# Tuning a helical minibinder against a Lipomyces cytidine deaminase-like protein

The target was a cytidine deaminase-like protein from Lipomyces.

Target sequence: MNDDQGLAIAYEEALKSYEEGGIPIGAVLISKDGVVLGRGHNERIQKNNPILHAETSALINAGNVPASVYKTATMYSTLASCFMCSGACILYGINRVVMGENKTVQGGEELLVSKGIELINMESEKCFQLMAKFISEKPHEWHQAHPEEFQVDE

Starting binder: MTRWEMLREAIRLLKRIQRRPSDEDARRFLGTVDRLRRENRRVLRESSDEDARIVAKARLYKAGRALEVYAAQ

Predicted structure:
């Protein structure tokens, strides 16, 4: 399994979220051997739950995974992981993170790198376009999910 | 500077102003946002490229939000 194939699975999840009326962010956790451990998409809107991000949904759907499997797995996400999802990757020792794009918003890139996690930005135009489409159609729902985008946190 | 880079620069300047007000940073922020809005409104008026128009709408929304945050300071 290469990174284009991993990101394509995350993108399929993003499309599912979009079709459900949700924020079109998808993720997949894939083992070093190419096994899909868990996949999911943002469900903030669908489930009225602010912590159901794409990455957390993929981790939930993976269930409990041995630490040795996490250490060599890759988390693919169509958009840069926020601080919460970055923290989950750090906590479980997921040492490789591949994002589709970070033009829409930046997230925990510096945090991930500071912990020695390999971070790859694929600069996917299709991931970016899908997010731009959602924002153009539902700007207030995007703002409610990202109230900190324009504000200093600390 | 691309339209993407202008939006990123505007957000960076806004956050810097929030930490430490500066007349120079405020002028650069407002100028960058004004240019960003003009260029993306032009895309909406003149372009037949639907993907470009979609991105322009999203950028205009974010530019407007940045101005609202700035004005609330």
């Amino acid at each position: 399994m290469n990174d284009d194939q991993g990101l394509a699975i995350a993108y399929e999840e993003a499309l599912k979220s979009y079709e459900e009326g949700g924020i079109p962010i998808g993720a997949v956790l894939i083992s070093k051997d190419g096994v899909v451990l868990g996949r999911g998409h943002n469900e903030r809107i669908q489930k009225n739950n602010p912590i159901l991000h794409a990455e957390t949904s993929a981790l939930i759907n993976a269930g409990n995974v041995p630490a040795s499997v996490y250490k060599t797995a890759t988390m693919y996400s169509t958009l840069a992981s926020c601080f919460m999802c970055s923290g989950a990757c750090i906590l479980y020792g997921i040492n490789r993170v591949v994002m589709g794009e970070n033009k829409t918003v930046q997230g925990g890139e510096e945090l991930l790198v500071s912990k020695g996690i390999e971070l790859i930005n694929m600069e996917s135009e299709k991931c970016f376009q899908l997010m731009a489409k959602f924002i153009s159609e539902k700007p207030h729902e995007w703002h409610q999910a990202h109230p900190e985008e324009f504000q200093v946190d600390e | 500077m691309t339209r993407w880079e202008m939006l990123r620069e505007a957000i960076r300047l806004l956050k810097r102003i929030q930490r430490r007000p500066s007349d120079e940073d405020a002028r650069r922020f407002l100028g960058t946002v004004d240019r960003l809005r003009r260029e993306n409104r032009r895309v909406l008026r003149e372009s037949s490229d639907e993907d470009a128009r979609i991105v322009a709408k999203a950028r205009l929304y974010k530019a407007g939000r940045a101005l609202e945050v700035y004005a609330a300071q």

All structures and binding outcomes here are computed predictions, not experimental measurements.

## Binder helices 1 and 3

The first variant was Ile11Arg/Ile54Glu. In the starting binder, which served as the template, Ile11 in helix 1 rested on target Phe150, and Ile54 in helix 3 on target Ala132 and Lys133. The result was a large predicted loss, with no reliable model of the complex. Both changes put charge where a hydrophobic side chain had packed, so either could have been responsible.

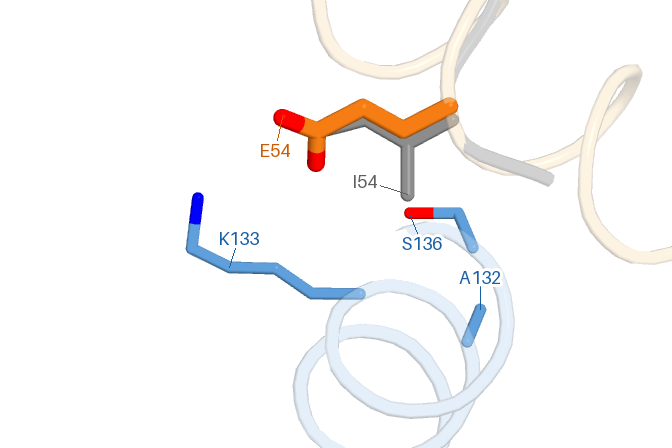
Ile54Glu overlaid on the template's pose near target Ala132 and Lys133, with the old side chain gray, the new one orange and target residues blue. Throughout, dashed lines are the polar contacts of just the one model drawn; only those that persist from model to model count as bonds in the text.

Gln18Met replaced a helix 1 residue that touched target Val152 and hydrogen-bonded to the backbone of Phe150 and Val152. It was predicted to be neutral. Methionine kept the Val152 packing without the hydrogen bonds, suggesting that those were dispensable.

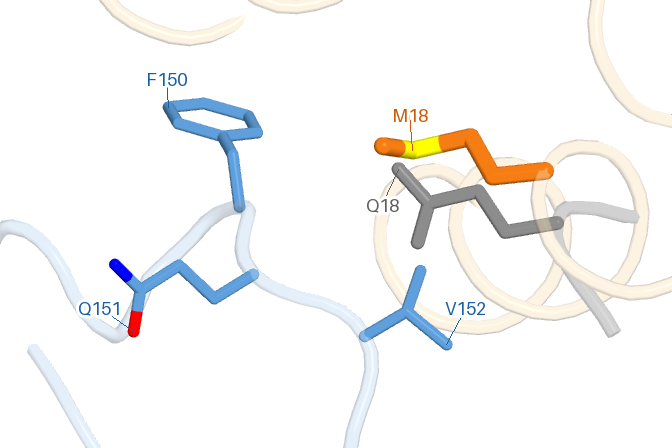
Gln18Met beside target Phe150 and Val152.

Ile11Arg/Asp51Glu altered the isoleucine on target Phe150 and the helix 3 aspartate against target Gln129. This pair was predicted to diminish binding sharply, and its placement was uncertain. Ile11Arg was a suspect again, although the longer acid might also have fitted poorly.

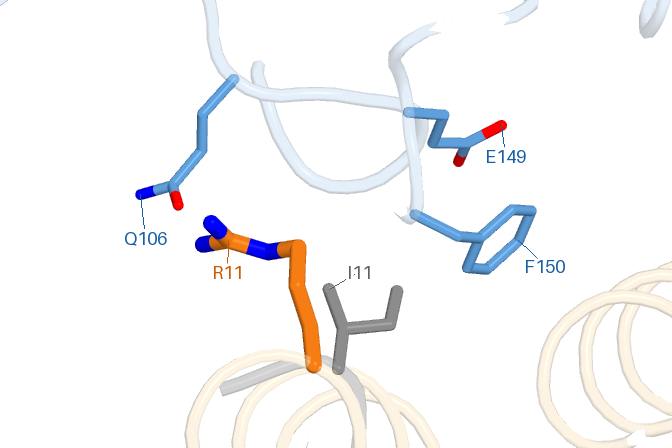
Ile11Arg overlaid on the template's pose near target Glu149 and Phe150.

Asp51Ser changed only the residue facing target Gln129. It was predicted to be strongly deleterious and gave no trustworthy pose. Aspartate's particular length and charge may both have mattered, but its modest contact did not explain so large an effect.

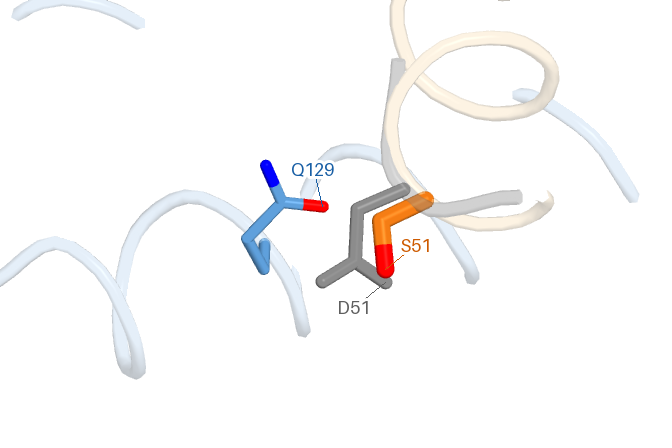
Asp51Ser overlaid on the template's pose beside target Gln129.

Gln18Val revisited the glutamine bonded to the target backbone at Phe150 and Val152. Predicted binding was essentially unchanged. Valine still touched Val152 and, as with methionine, binder Lys62 and Ala66 lost contact with target Phe150. Nonpolar packing apparently sufficed here without adding anything.

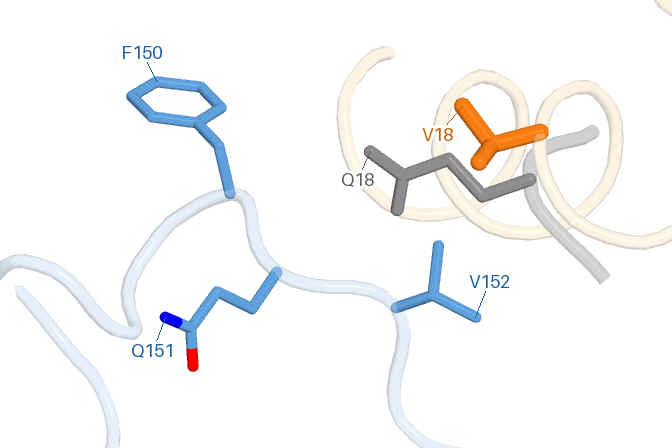
Gln18Val beside target Phe150 and Val152.

## Contacts with target Pro139 and Asn102

Gln18Trp/Tyr61Arg changed that glutamine together with the helix 3 tyrosine that lay on target Pro139 and bonded to its backbone. The variant was predicted to bind far more weakly and could not be placed reliably. Aromatic rings stack well on proline, so losing the tyrosine was a plausible cause, as was tryptophan's bulk.

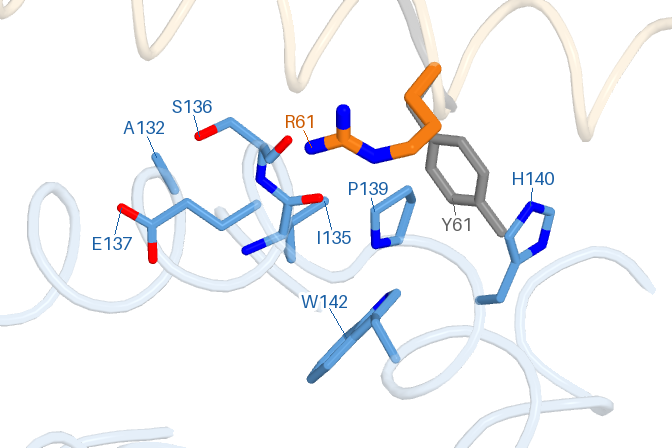
Tyr61Arg overlaid on the template's pose near target Ser136, Pro139 and His140.

Arg8Lys/Tyr61Met replaced the same tyrosine and a helix 1 arginine that touched target Gln106 and bonded to the Asn102 backbone. A large predicted loss followed, with no dependable pose. Methionine lacks a ring, while lysine has less reach and fewer hydrogen-bond donors than arginine; the two effects could not be separated.

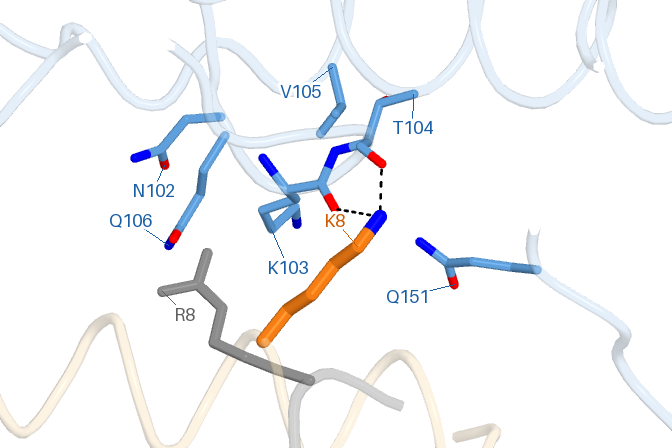
Arg8Lys near target Asn102 and Gln106.

## The target's C-terminal loop and His143

In Lys15Arg/Arg65Met, the original helix 1 lysine bonded to the target Glu149 backbone and lay along Phe150, Gln151 and Val152. The helix 3 arginine bonded to target His143 and packed on it and Phe150. The pair was predicted to be neutral. Arg15 bonded to the backbone of target Glu148, Glu149 and Gln151, while Met65 kept the packing on both rings. Gains and losses may have cancelled.

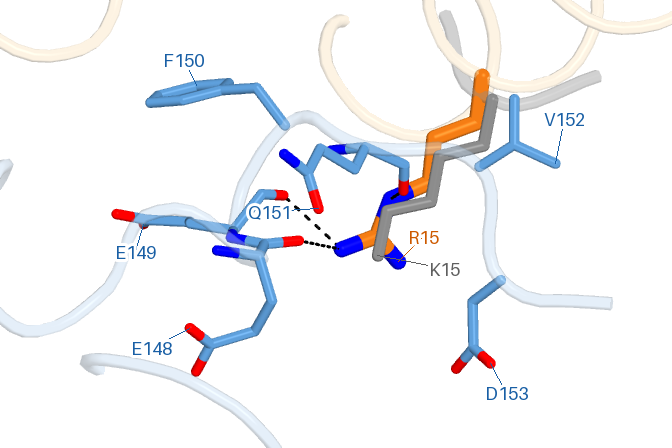
Lys15Arg beside target Glu148, Glu149 and Gln151.

Lys15Arg/Arg65Leu changed the same two residues, again starting from their contacts around target Phe150 and His143. It was predicted to bind more weakly, and the pose was uncertain. Only position 65 differed from the previous variant, so the shorter, branched leucine probably spanned the two rings less well than methionine.

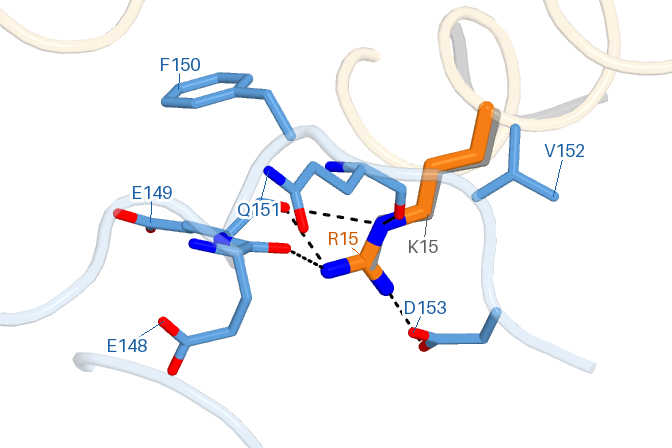
Lys15Arg near target Glu149, Phe150 and Gln151.

## The target's Ala132 helix and Phe150

Gln18Asn/Ile54Leu shortened the glutamine by target Val152 and reshaped the isoleucine on target Ala132 and Lys133. It was predicted to be deleterious, leaving no convincing complex. Since position 18 had tolerated two replacements, leucine's different branching was a reasonable suspect, though asparagine was never tested alone.

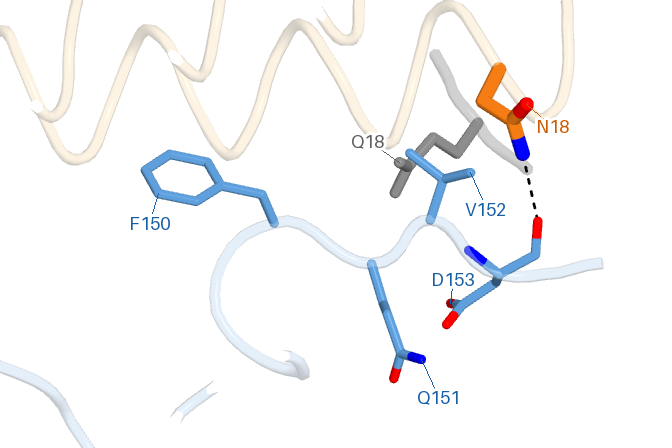
Gln18Asn near target Phe150 and Val152.

Asp51Phe/Ala58His replaced the aspartate at target Gln129 and a helix 3 alanine tucked against target Ala132 and Ile135. The predicted loss was large, and no reliable pose emerged. Histidine may have crowded the target helix, but removing Asp51 had already been costly by itself.

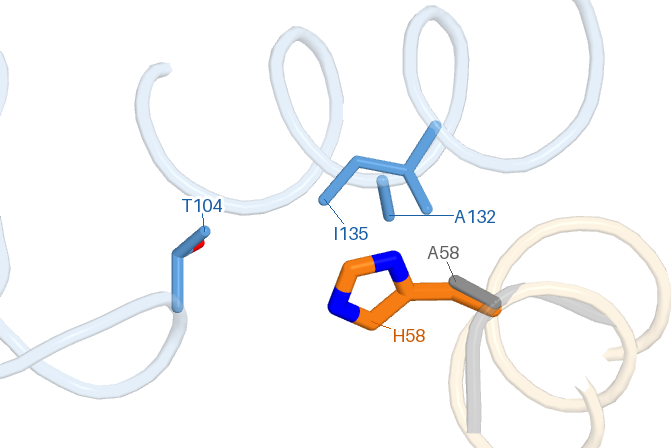
Ala58His overlaid on the template's pose near target Ala132 and Ile135.

Ile11Phe/Arg19Met changed helix 1 residues that touched target Phe150 and Val152, respectively. The pair was predicted to diminish binding, and its position on the target was unclear. Phenylalanine might have been too bulky, or the acidic target loop might have favored arginine's positive charge.

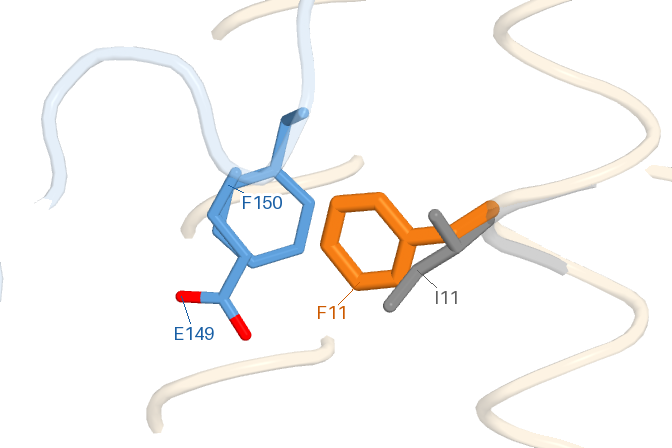
Ile11Phe near target Glu149 and Phe150.

Leu14Tyr enlarged another helix 1 residue resting on target Phe150. It was predicted to bind more weakly, without a well-defined pose. There was probably too little room for a large ring with a polar tip.

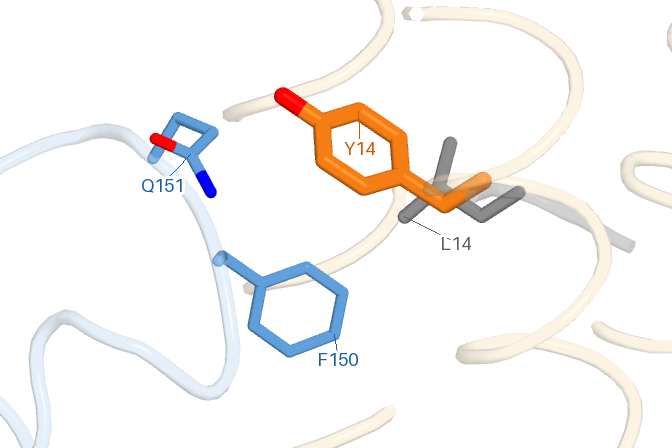
Leu14Tyr beside target Phe150 and Gln151.

Ala58Val enlarged the alanine facing target Ala132 and Ile135. It was predicted to boost binding and became the template. Valine kept those contacts and reached target Ser136, presumably filling a little spare space, although binder Lys62 stopped packing on target Glu149.

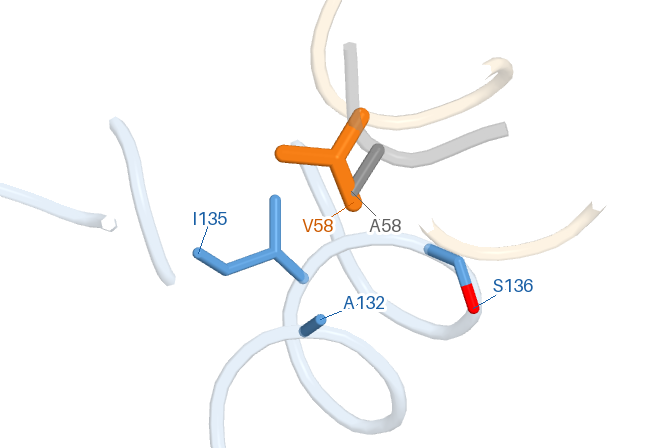
Ala58Val against target Ala132, Ile135 and Ser136.

Leu14Val/Arg65Phe changed the leucine on target Phe150 and the arginine spanning target His143 and Phe150. It brought a predicted gain and was carried forward as the template. Val14 only grazed Phe150, while Phe65 packed against target Pro139, His140, His143 and Phe150. Binder Tyr61 lost its hydrogen bond to Pro139 but reached target Ser136. A phenyl ring seemed well suited to this cluster of rings, though neither change was tested separately.

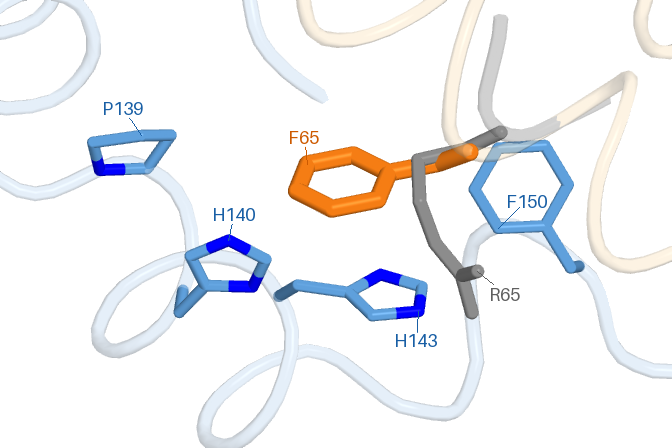
Arg65Phe among target Pro139, His140, His143 and Phe150.

Ile54Thr altered a residue that, in this template, packed on target Ala132. It was predicted to be deleterious, even though threonine touched both Ala132 and Lys133. The smaller, more polar side chain likely provided poorer hydrophobic cover.

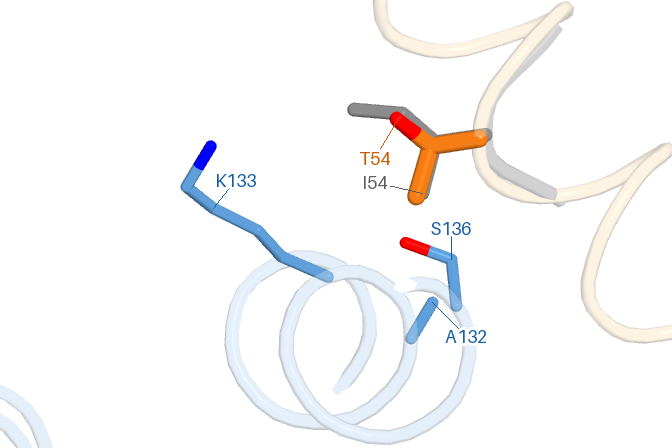
Ile54Thr beside target Ala132 and Lys133.

## Around target Lys103 and Thr104

Trp4Gln/Val58Ala replaced a helix 1 tryptophan that packed on target Lys103 and Phe128 and bonded to the Lys103 backbone. It also reverted the valine on target Ala132, Ile135 and Ser136. The combination was predicted to be beneficial and became the template.

Gln4 kept both interactions with Lys103 but not the Phe128 contact, and Ala58 no longer reached Ser136. Elsewhere, binder Val14 settled on target Phe150, Gln18 bonded to that residue's backbone, and Ile54 regained target Lys133. The binder may have seated itself better with less bulk. Valine's earlier advantage could have depended on its surroundings, or Gln4 could have outweighed its removal.

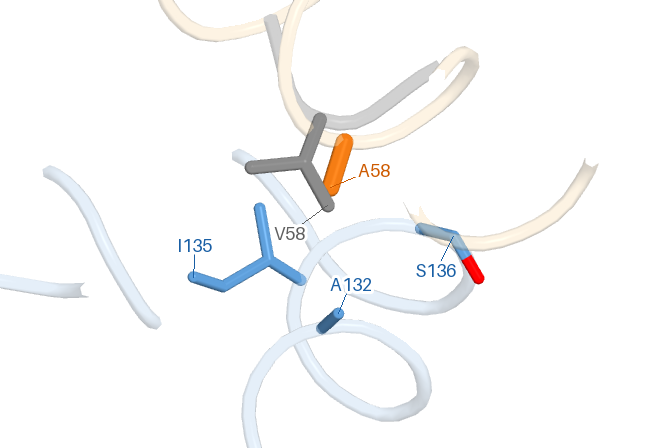
Val58Ala beside target Ala132, Ile135 and Ser136.

Ile11Arg/Lys57Leu changed the isoleucine, now on target Glu149 and Phe150, and a helix 3 lysine on target Ser136. It was predicted to bind much more weakly and had no reliable pose. Every variant containing Ile11Arg fared badly, consistent with charge disrupting the packing on Phe150, but each carried a second change.

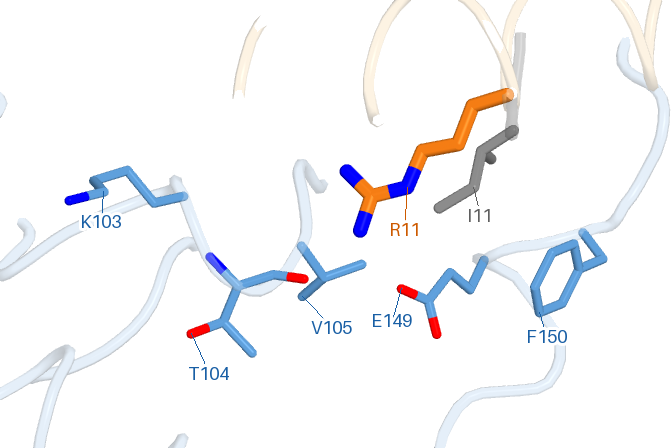
Ile11Arg overlaid on the template's pose near target Thr104, Glu149 and Phe150.

Ala58Gly/Lys62Gln removed the methyl group against target Ala132 and Ile135 and altered a busy helix 3 lysine. Lys62 bonded to the target Thr104 backbone, packed on Trp142 and Glu149, and formed a salt bridge with Glu149. The outcome was a large predicted loss, with the complex poorly defined. Glycine tends to destabilize helices and glutamine cannot form a salt bridge, so both may have contributed.

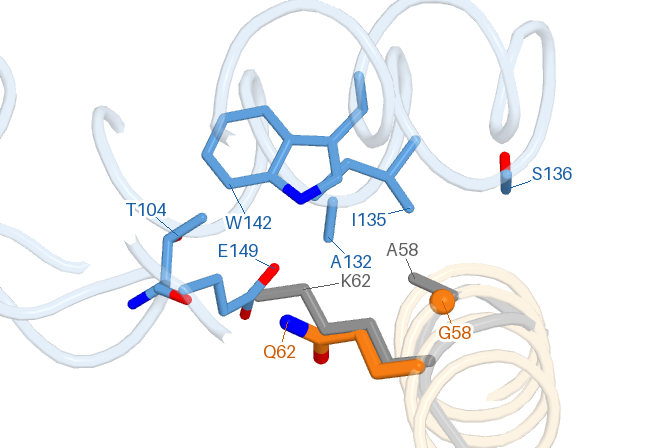
Ala58Gly/Lys62Gln overlaid on the template's pose near target Thr104, Ala132, Ile135 and Glu149.

## What the predictions favor at this interface

The best design was the starting binder with Trp4Gln/Leu14Val/Arg65Phe. It was predicted to bind far more tightly than the start, and its interface was modelled with confidence.

Final binder: MTRQEMLREAIRLVKRIQRRPSDEDARRFLGTVDRLRRENRRVLRESSDEDARIVAKARLYKAGFALEVYAAQ

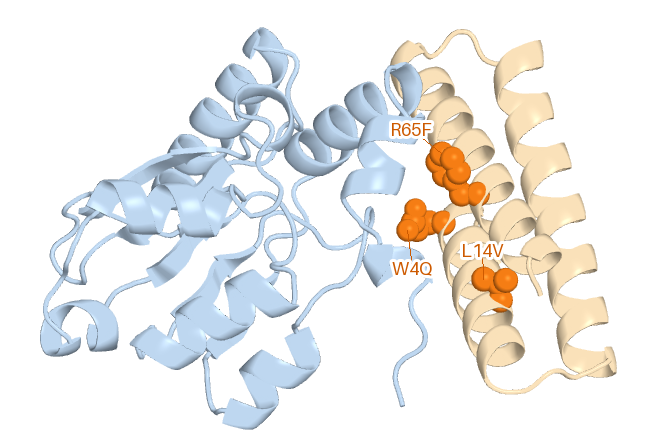
The final complex, with the target pale blue, the binder pale orange and side chains that differ from the start as orange spheres.

The predictions favor a nonpolar cradle for target Phe150, built from binder Ile11, Val14, Phe65, Ala66 and Val69. Medium aliphatic side chains suit positions 11 and 14, while an aromatic ring at 65 can also reach target Pro139, His140 and His143. Along the target's Ala132 helix, they favor Asp51 at Gln129, isoleucine at 54 and alanine or valine at 58, with Tyr61 on the adjoining Pro139.

Around that core, the favored design keeps binder Gln4 and Arg8 hydrogen-bonded to the target backbone at Lys103 and Asn102, and pairs Arg19 and Lys62 with target Glu154 and Glu149. Position 18 accepts glutamine, methionine or valine.

The clearest predicted liabilities are serine at 51, tyrosine at 14, threonine at 54, and leucine rather than methionine at 65. Arginine at 11, histidine or glycine at 58, and losing Tyr61 or Lys62 also look best avoided, though those changes were only seen in pairs.